Client: The target is a cyclase from Chloroflexota: MRRFHYQFEVRAPLQAVADFHRDTRALRRLTPPPIFVQFHYLEPLAEGSIAEFTLWFGPFPVRWRAVHTQVDEQRGFTDTQVAGPLRFWRHRHIFKALDAQRTLIREEIEYEYPPGMDGWWTRVVYSPLLLRFLFLYRSLITRWILERNRPSQ

The starting minibinder is: DDFYKELYDVMKEALEAAYDEGGDLDAAIEAAMEAGLEFSEENDRDDEFPVAFLLAVFIYGEVVSR

A model of the two together, with the target as the first chain:
Amino acid sequence: MRRFHYQFEVRAPLQAVADFHRDTRALRRLTPPPIFVQFHYLEPLAEGSIAEFTLWFGPFPVRWRAVHTQVDEQRGFTDTQVAGPLRFWRHRHIFKALDAQRTLIREEIEYEYPPGMDGWWTRVVYSPLLLRFLFLYRSLITRWILERNRPSQ
Amino acid sequence: DDFYKELYDVMKEALEAAYDEGGDLDAAIEAAMEAGLEFSEENDRDDEFPVAFLLAVFIYGEVVSR
Repeated sequence: MRRFHYQFEVRAPLQAVADFHRDTRALRRLTPPPIFVQFHYLEPLAEGSIAEFTLWFGPFPVRWRAVHTQVDEQRGFTDTQVAGPLRFWRHRHIFKALDAQRTLIREEIEYEYPPGMDGWWTRVVYSPLLLRFLFLYRSLITRWILERNRPSQ
Repeated sequence: DDFYKELYDVMKEALEAAYDEGGDLDAAIEAAMEAGLEFSEENDRDDEFPVAFLLAVFIYGEVVSR
């Protein structure tokens, strides 16, 4: 079992962070270019809700089906791959109020690559380096979106 | 177009400075993004976030390959 984690602070109340993540279409905003997100089926965020989408790396499609669990609007949620390119993927989103105007966001991922050579590309695309770029992007755009209308005092 | 050329130049200068001072990947990209987004706002371009990030990653690859 491989593990990846990333955390950052955002100058926004916990409720704003929760509201931002409640819309499962936020995945498109949280996915760095040049990757295009195509949604097939998307339920509102709730315990057991399903998201089905394709990540397009140019002409190369990567299809995902994920289930949401441990959904708590004020503490976070977990998305687990039920169908997709990896042998295993579980991503915990953790929200913690630091104070009334600041929230800590922590991302914890447990994952495994598929066995054999047919899945070799997952070791590149889901490498620790590219995961670090993905979550750096996510941290920056989250802060950009949530902090634009709340100037710091 | 001159905007994107200037955006690249501003971001590269910031990234190189952070990297040369011993900054890691996160520090280098963040420095470039800060400079690039500030430049974009000064030019009334608020929707350049994805492009700036692509440029930051590209510039990072150039700098670490030196």

Consultant: All structures and binding effects here are computed predictions, not measurements.

Client: Quick sanity check on the binder edit Asp24→Ala: gain, loss, or wash?

Consultant: A predicted wash. Asp24, in a loop, forms a salt bridge with the target's Arg132, and alanine gives it up, so that bridge seems dispensable. The starting design remains our template, the best design so far.

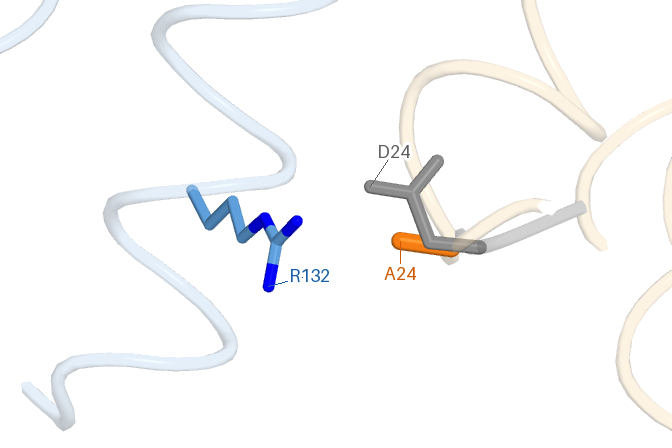
Asp24→Ala near target Arg132, with the old side chain gray, the new one orange and target residues blue. In every panel, a dashed line is a polar contact in that particular model; only those that persist from model to model count as bonds in the text.

Client: Would Asp46→Glu help or hurt the interaction?

Consultant: Help, by prediction. This loop residue keeps its salt bridge to target Arg148, and glutamate's extra methylene may make the reach easier. Although binder Tyr60 loses contact with target Phe133, this candidate becomes the template.

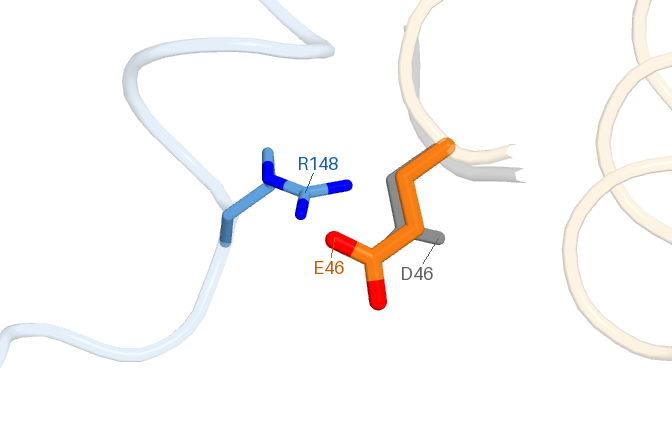
Asp46→Glu beside target Arg148.

Client: Verdict on Val51→Thr with Phe53→Tyr?

Consultant: Highly detrimental in the prediction. Both sit in helix 3, where Val51 has no lasting target contact and Phe53 rests against the target's Tyr137 and Leu140. Each edit introduces a hydroxyl, but no reliable complex emerges to show what goes amiss. The template stays.

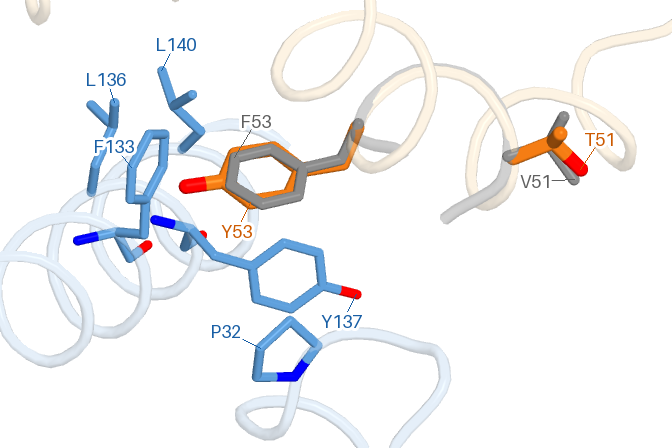
Val51→Thr and Phe53→Tyr overlaid on the earlier pose, near target Phe133, Tyr137 and Leu140.

Client: How does Asp26→Gly with Phe49→Gln fare against the template?

Consultant: It is predicted to fare far worse, with no credible placement. Asp26 in helix 2 hydrogen-bonds to the target's Tyr6, pairs with its Arg132 and touches its Leu136. Phe49 in helix 3 nestles among target Tyr137, Leu140, Ile141 and Trp144. Glycine removes the acid and can loosen a helix, while glutamine suits a hydrophobic patch poorly, so either could be responsible.

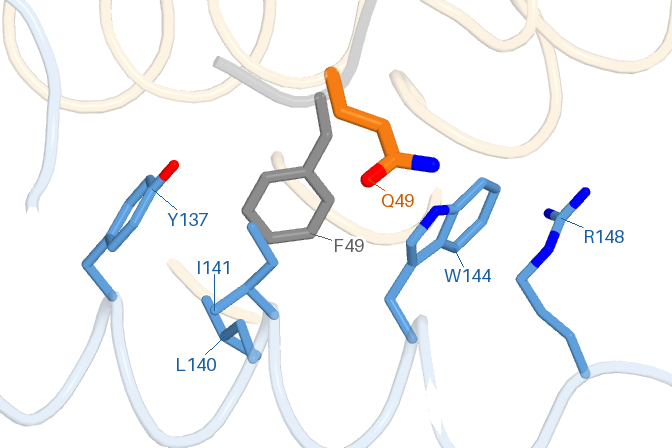
Phe49→Gln overlaid on the earlier pose, among target Tyr137, Leu140, Ile141 and Trp144.

Client: If I introduce Asp26→Glu and Val51→Thr, what happens to binding?

Consultant: Predicted binding increases. Glu26 keeps target Arg132 and Leu136 but drops the bond to Tyr6, while Thr51 stays out of contact. Binder Leu25 now meets target Arg132, Asp24 loses its bridge, and binder Met33 leaves target Leu140. The longer acid may fit better, though neither edit is isolated. Both enter the template.

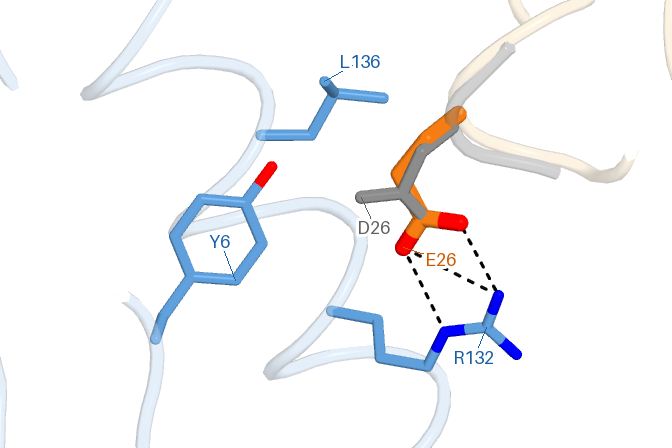
Asp26→Glu with target Tyr6, Arg132 and Leu136.

Client: Does Glu30→Ala favour binding or disfavour it?

Consultant: Disfavours it, as modelled. Glu30 in helix 2 lies against target Leu140 and forms a salt bridge with target Arg143. Alanine has no charge and only grazes Leu140. Binder Met33 regains its contact with that leucine, apparently too little compensation, so Glu30 stays.

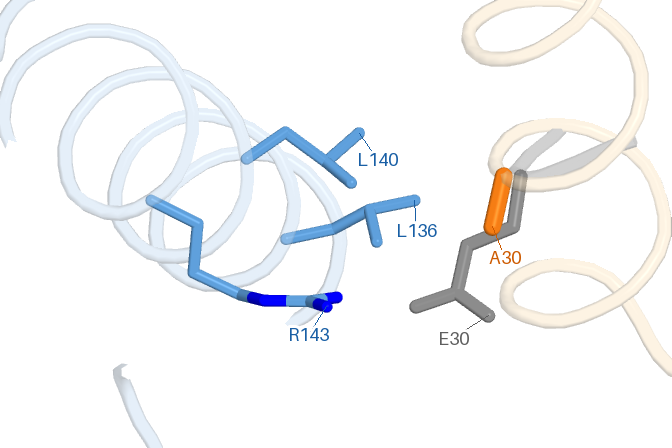
Glu30→Ala with target Leu136, Leu140 and Arg143.

Client: Quick check on Met11→Gln: gain, loss, or wash?

Consultant: A computed wash. Neither side chain engages the target from this helix 1 position. Binder Phe53 slips away from target Pro32 at no evident cost, and the template is unchanged.

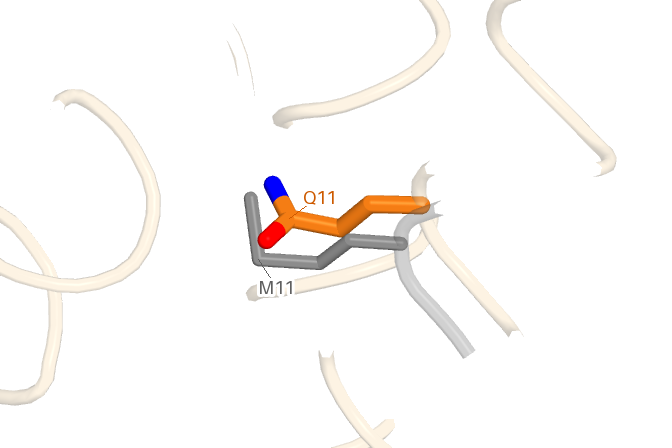
Met11→Gln, with no target residue close enough to draw.

Client: Would Phe53→Tyr with Val64→Gln help or hurt?

Consultant: Hurt badly, the prediction says. Phe53 contacts the target's Pro32, Tyr137 and Leu140, whereas Val64, late in helix 3, has no stable partner there. The candidate cannot be docked with confidence, so contacts leave the cause open. Neither edit is kept.

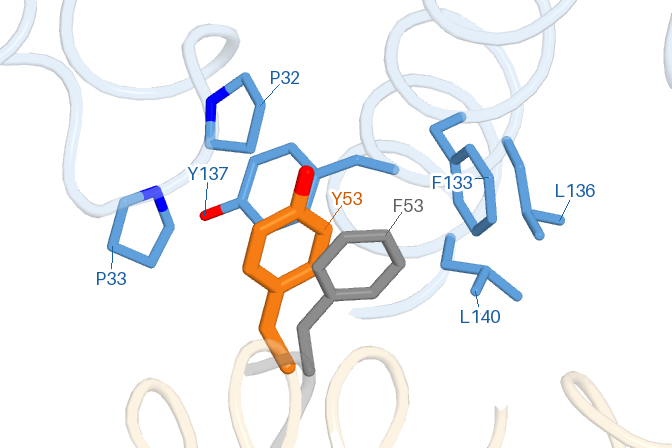
Phe53→Tyr overlaid on the earlier pose, near target Pro32, Tyr137 and Leu140.

Client: Verdict on Phe53→Tyr with Leu55→Ile?

Consultant: Predicted to be beneficial, making this the new template. Tyr53 retains the ring's contacts, adds target Leu136 and hydrogen-bonds to the backbone of target Phe133. Ile55, also in helix 3, makes no persistent contact. A hydroxyl with a partner could explain the gain, but both earlier Tyr53 candidates fared far worse, so any benefit seems to depend on the accompanying residues.

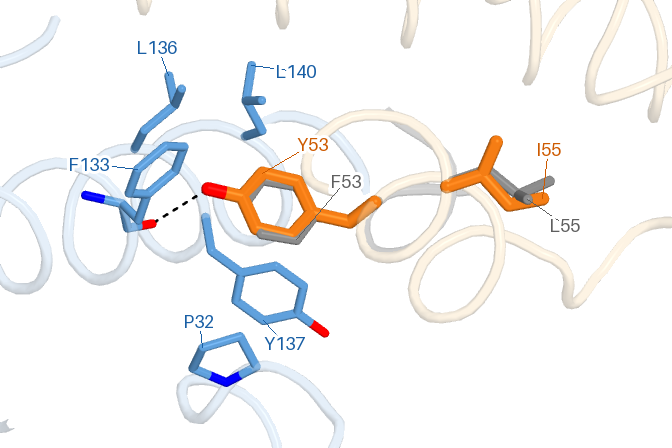
Phe53→Tyr and Leu55→Ile with target Pro32, Phe133, Leu136, Tyr137 and Leu140.

Client: How does Ala28→Gln compare with the template?

Consultant: It fares far worse in the model, with no dependable bound arrangement. Ala28 in helix 2 has no regular target contact to lose. Perhaps the larger, polar glutamine disturbs the binder's own packing.

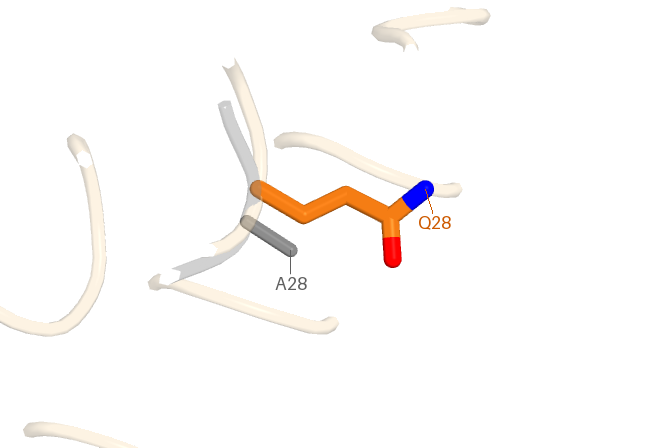
Ala28→Gln overlaid on the earlier pose, with no target residue nearby.

Client: Suppose I introduce Leu37→Gln. What happens to binding?

Consultant: Expected binding decreases sharply. Leu37 in helix 2 leans on target Trp144, and with glutamine the complex becomes uncertain. The broad indole ring probably needs a nonpolar neighbour, so leucine stays.

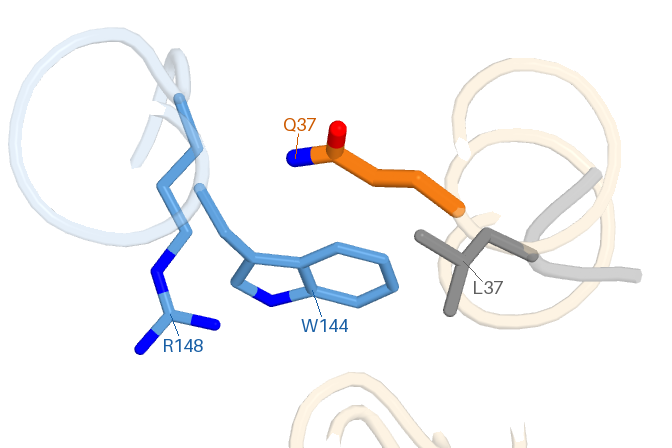
Leu37→Gln with target Trp144 and Arg148.

Client: Do Ala28→Gln and Leu37→Gln together favour binding or disfavour it?

Consultant: They strongly disfavour predicted binding, as each does alone. The leucine against target Trp144 is again missing, and no convincing complex appears. Neither edit rescues the other.

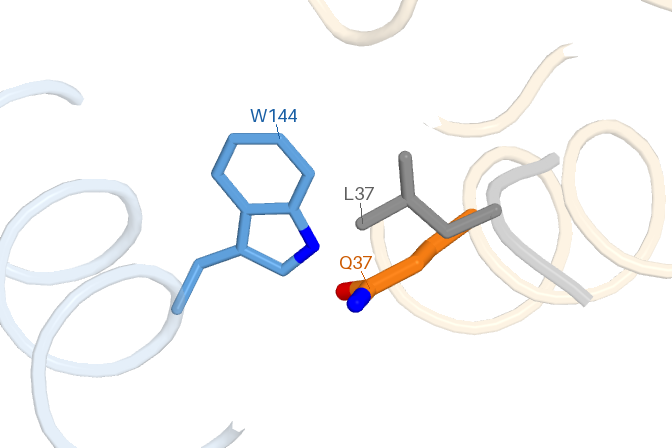
Leu37→Gln overlaid on the earlier pose, beside target Trp144.

Client: Met11→Gln with Val64→Gln: gain, loss, or wash?

Consultant: A wash, as predicted. Neither position holds onto the target before or after these swaps from nonpolar to polar, and the template stands.

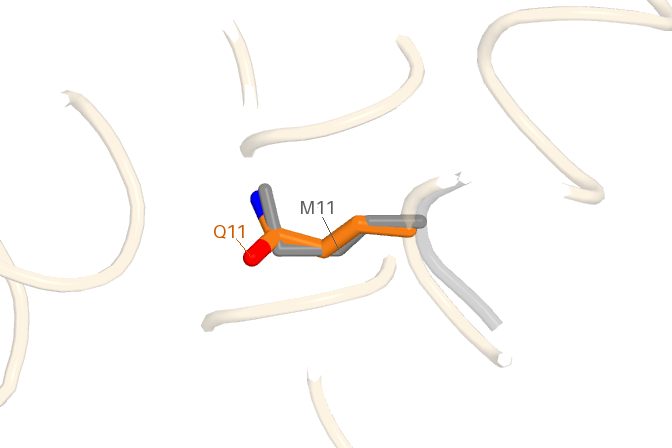
Met11→Gln, with no target residue within drawing range.

Client: Would Val64→Gln alone help or hurt?

Consultant: It is predicted to hurt greatly, leaving no trustworthy placement. Contacts don't explain this, since Val64 has no steady ones with the target. The same edit is tolerated alongside Met11→Gln, so I wouldn't call valine essential, though it stays.

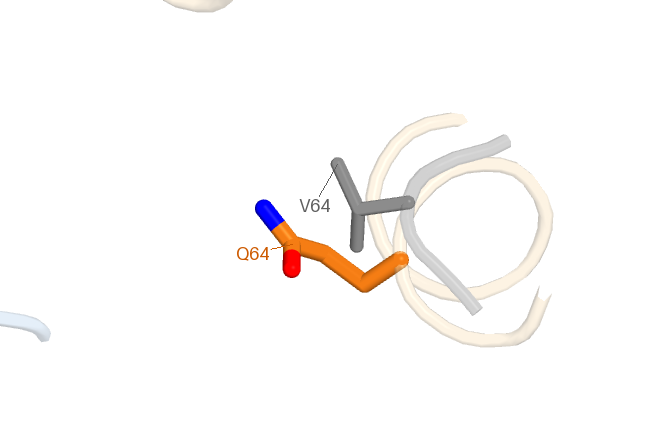
Val64→Gln overlaid on the earlier pose, with no target residue nearby.

Client: Verdict on Leu25→Lys with Ile29→Trp?

Consultant: Severely detrimental to modelled binding, with the binder's position unresolved. In helix 2, Leu25 touches target Arg132 and Phe133, and Ile29 touches target Phe133 and Leu136. Lysine may repel the arginine and tryptophan may crowd the site, but their effects can't be separated.

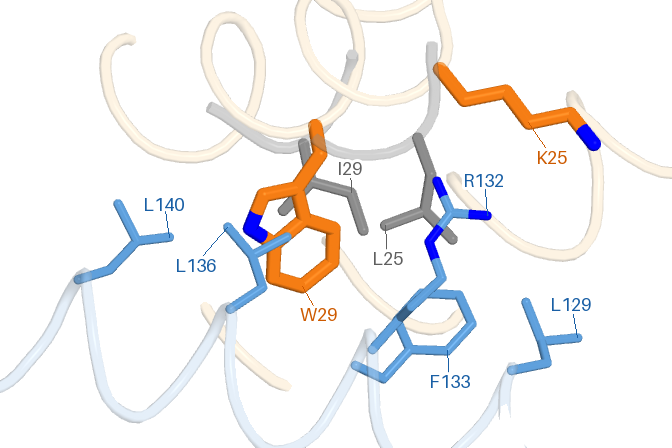
Leu25→Lys and Ile29→Trp overlaid on the earlier pose, near target Arg132, Phe133 and Leu136.

Client: How does Leu25→Ile with Tyr53→Phe fare against the template?

Consultant: Far worse, by prediction. Ile25 keeps leucine's partners, but Phe53 lacks the hydrogen bond to target Phe133 and the contact with target Pro32. Binder Ile29 and Tyr60 also come off Phe133. A looser fit around that residue plausibly explains the drop, whether from the missing hydroxyl, isoleucine's different branching or both.

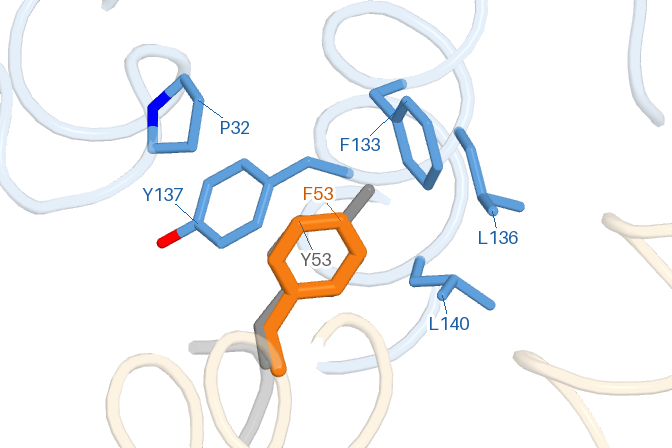
Tyr53→Phe with target Pro32, Phe133, Leu136, Tyr137 and Leu140.

Client: Which design is best overall?

Consultant: The template carrying Asp26→Glu, Asp46→Glu, Val51→Thr, Phe53→Tyr and Leu55→Ile. It is predicted to bind far better than the start, with a confidently modelled interface.

Its sequence is: DDFYKELYDVMKEALEAAYDEGGDLEAAIEAAMEAGLEFSEENDREDEFPTAYLIAVFIYGEVVSR

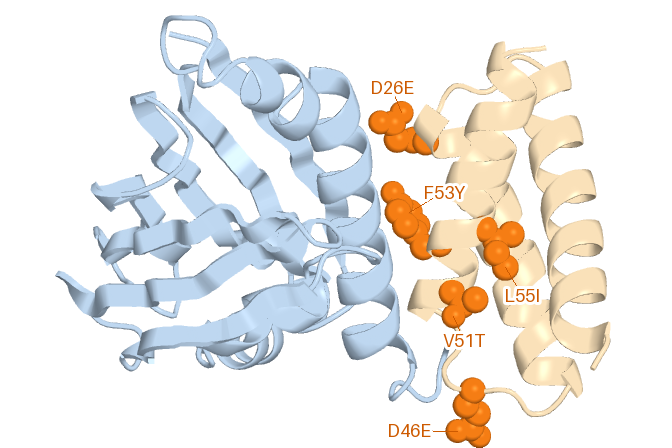
The final complex, with the target pale blue, the binder pale orange and side chains that differ from the start as orange spheres.

Client: What does this target want from a binder?

Consultant: The predictions favour hydrophobic coverage of the target's helical face from Phe133 to Trp144. Binder Leu25, Ile29, Val57 and Tyr60 gather around Phe133, while binder Leu37 and aromatic Phe49 cover the Trp144 end. Binder Pro50 and Leu54 meet the target's loop at Pro33. At binder position 53, tyrosine combines ring packing with a backbone hydrogen bond, though it comes out ahead only alongside Ile55.

They also favour glutamate at binder position 26, facing target Arg132, and at 30 and 46, although the salt bridges of those two are absent from the final model. They argue against trimming Glu30 to alanine or placing glutamine at 28 or 37. Paired edits add caution about glycine at 26, glutamine at 49, lysine or isoleucine at 25 and tryptophan at 29. Even positions without target contacts, such as 28 and 64, should not be assumed free to change.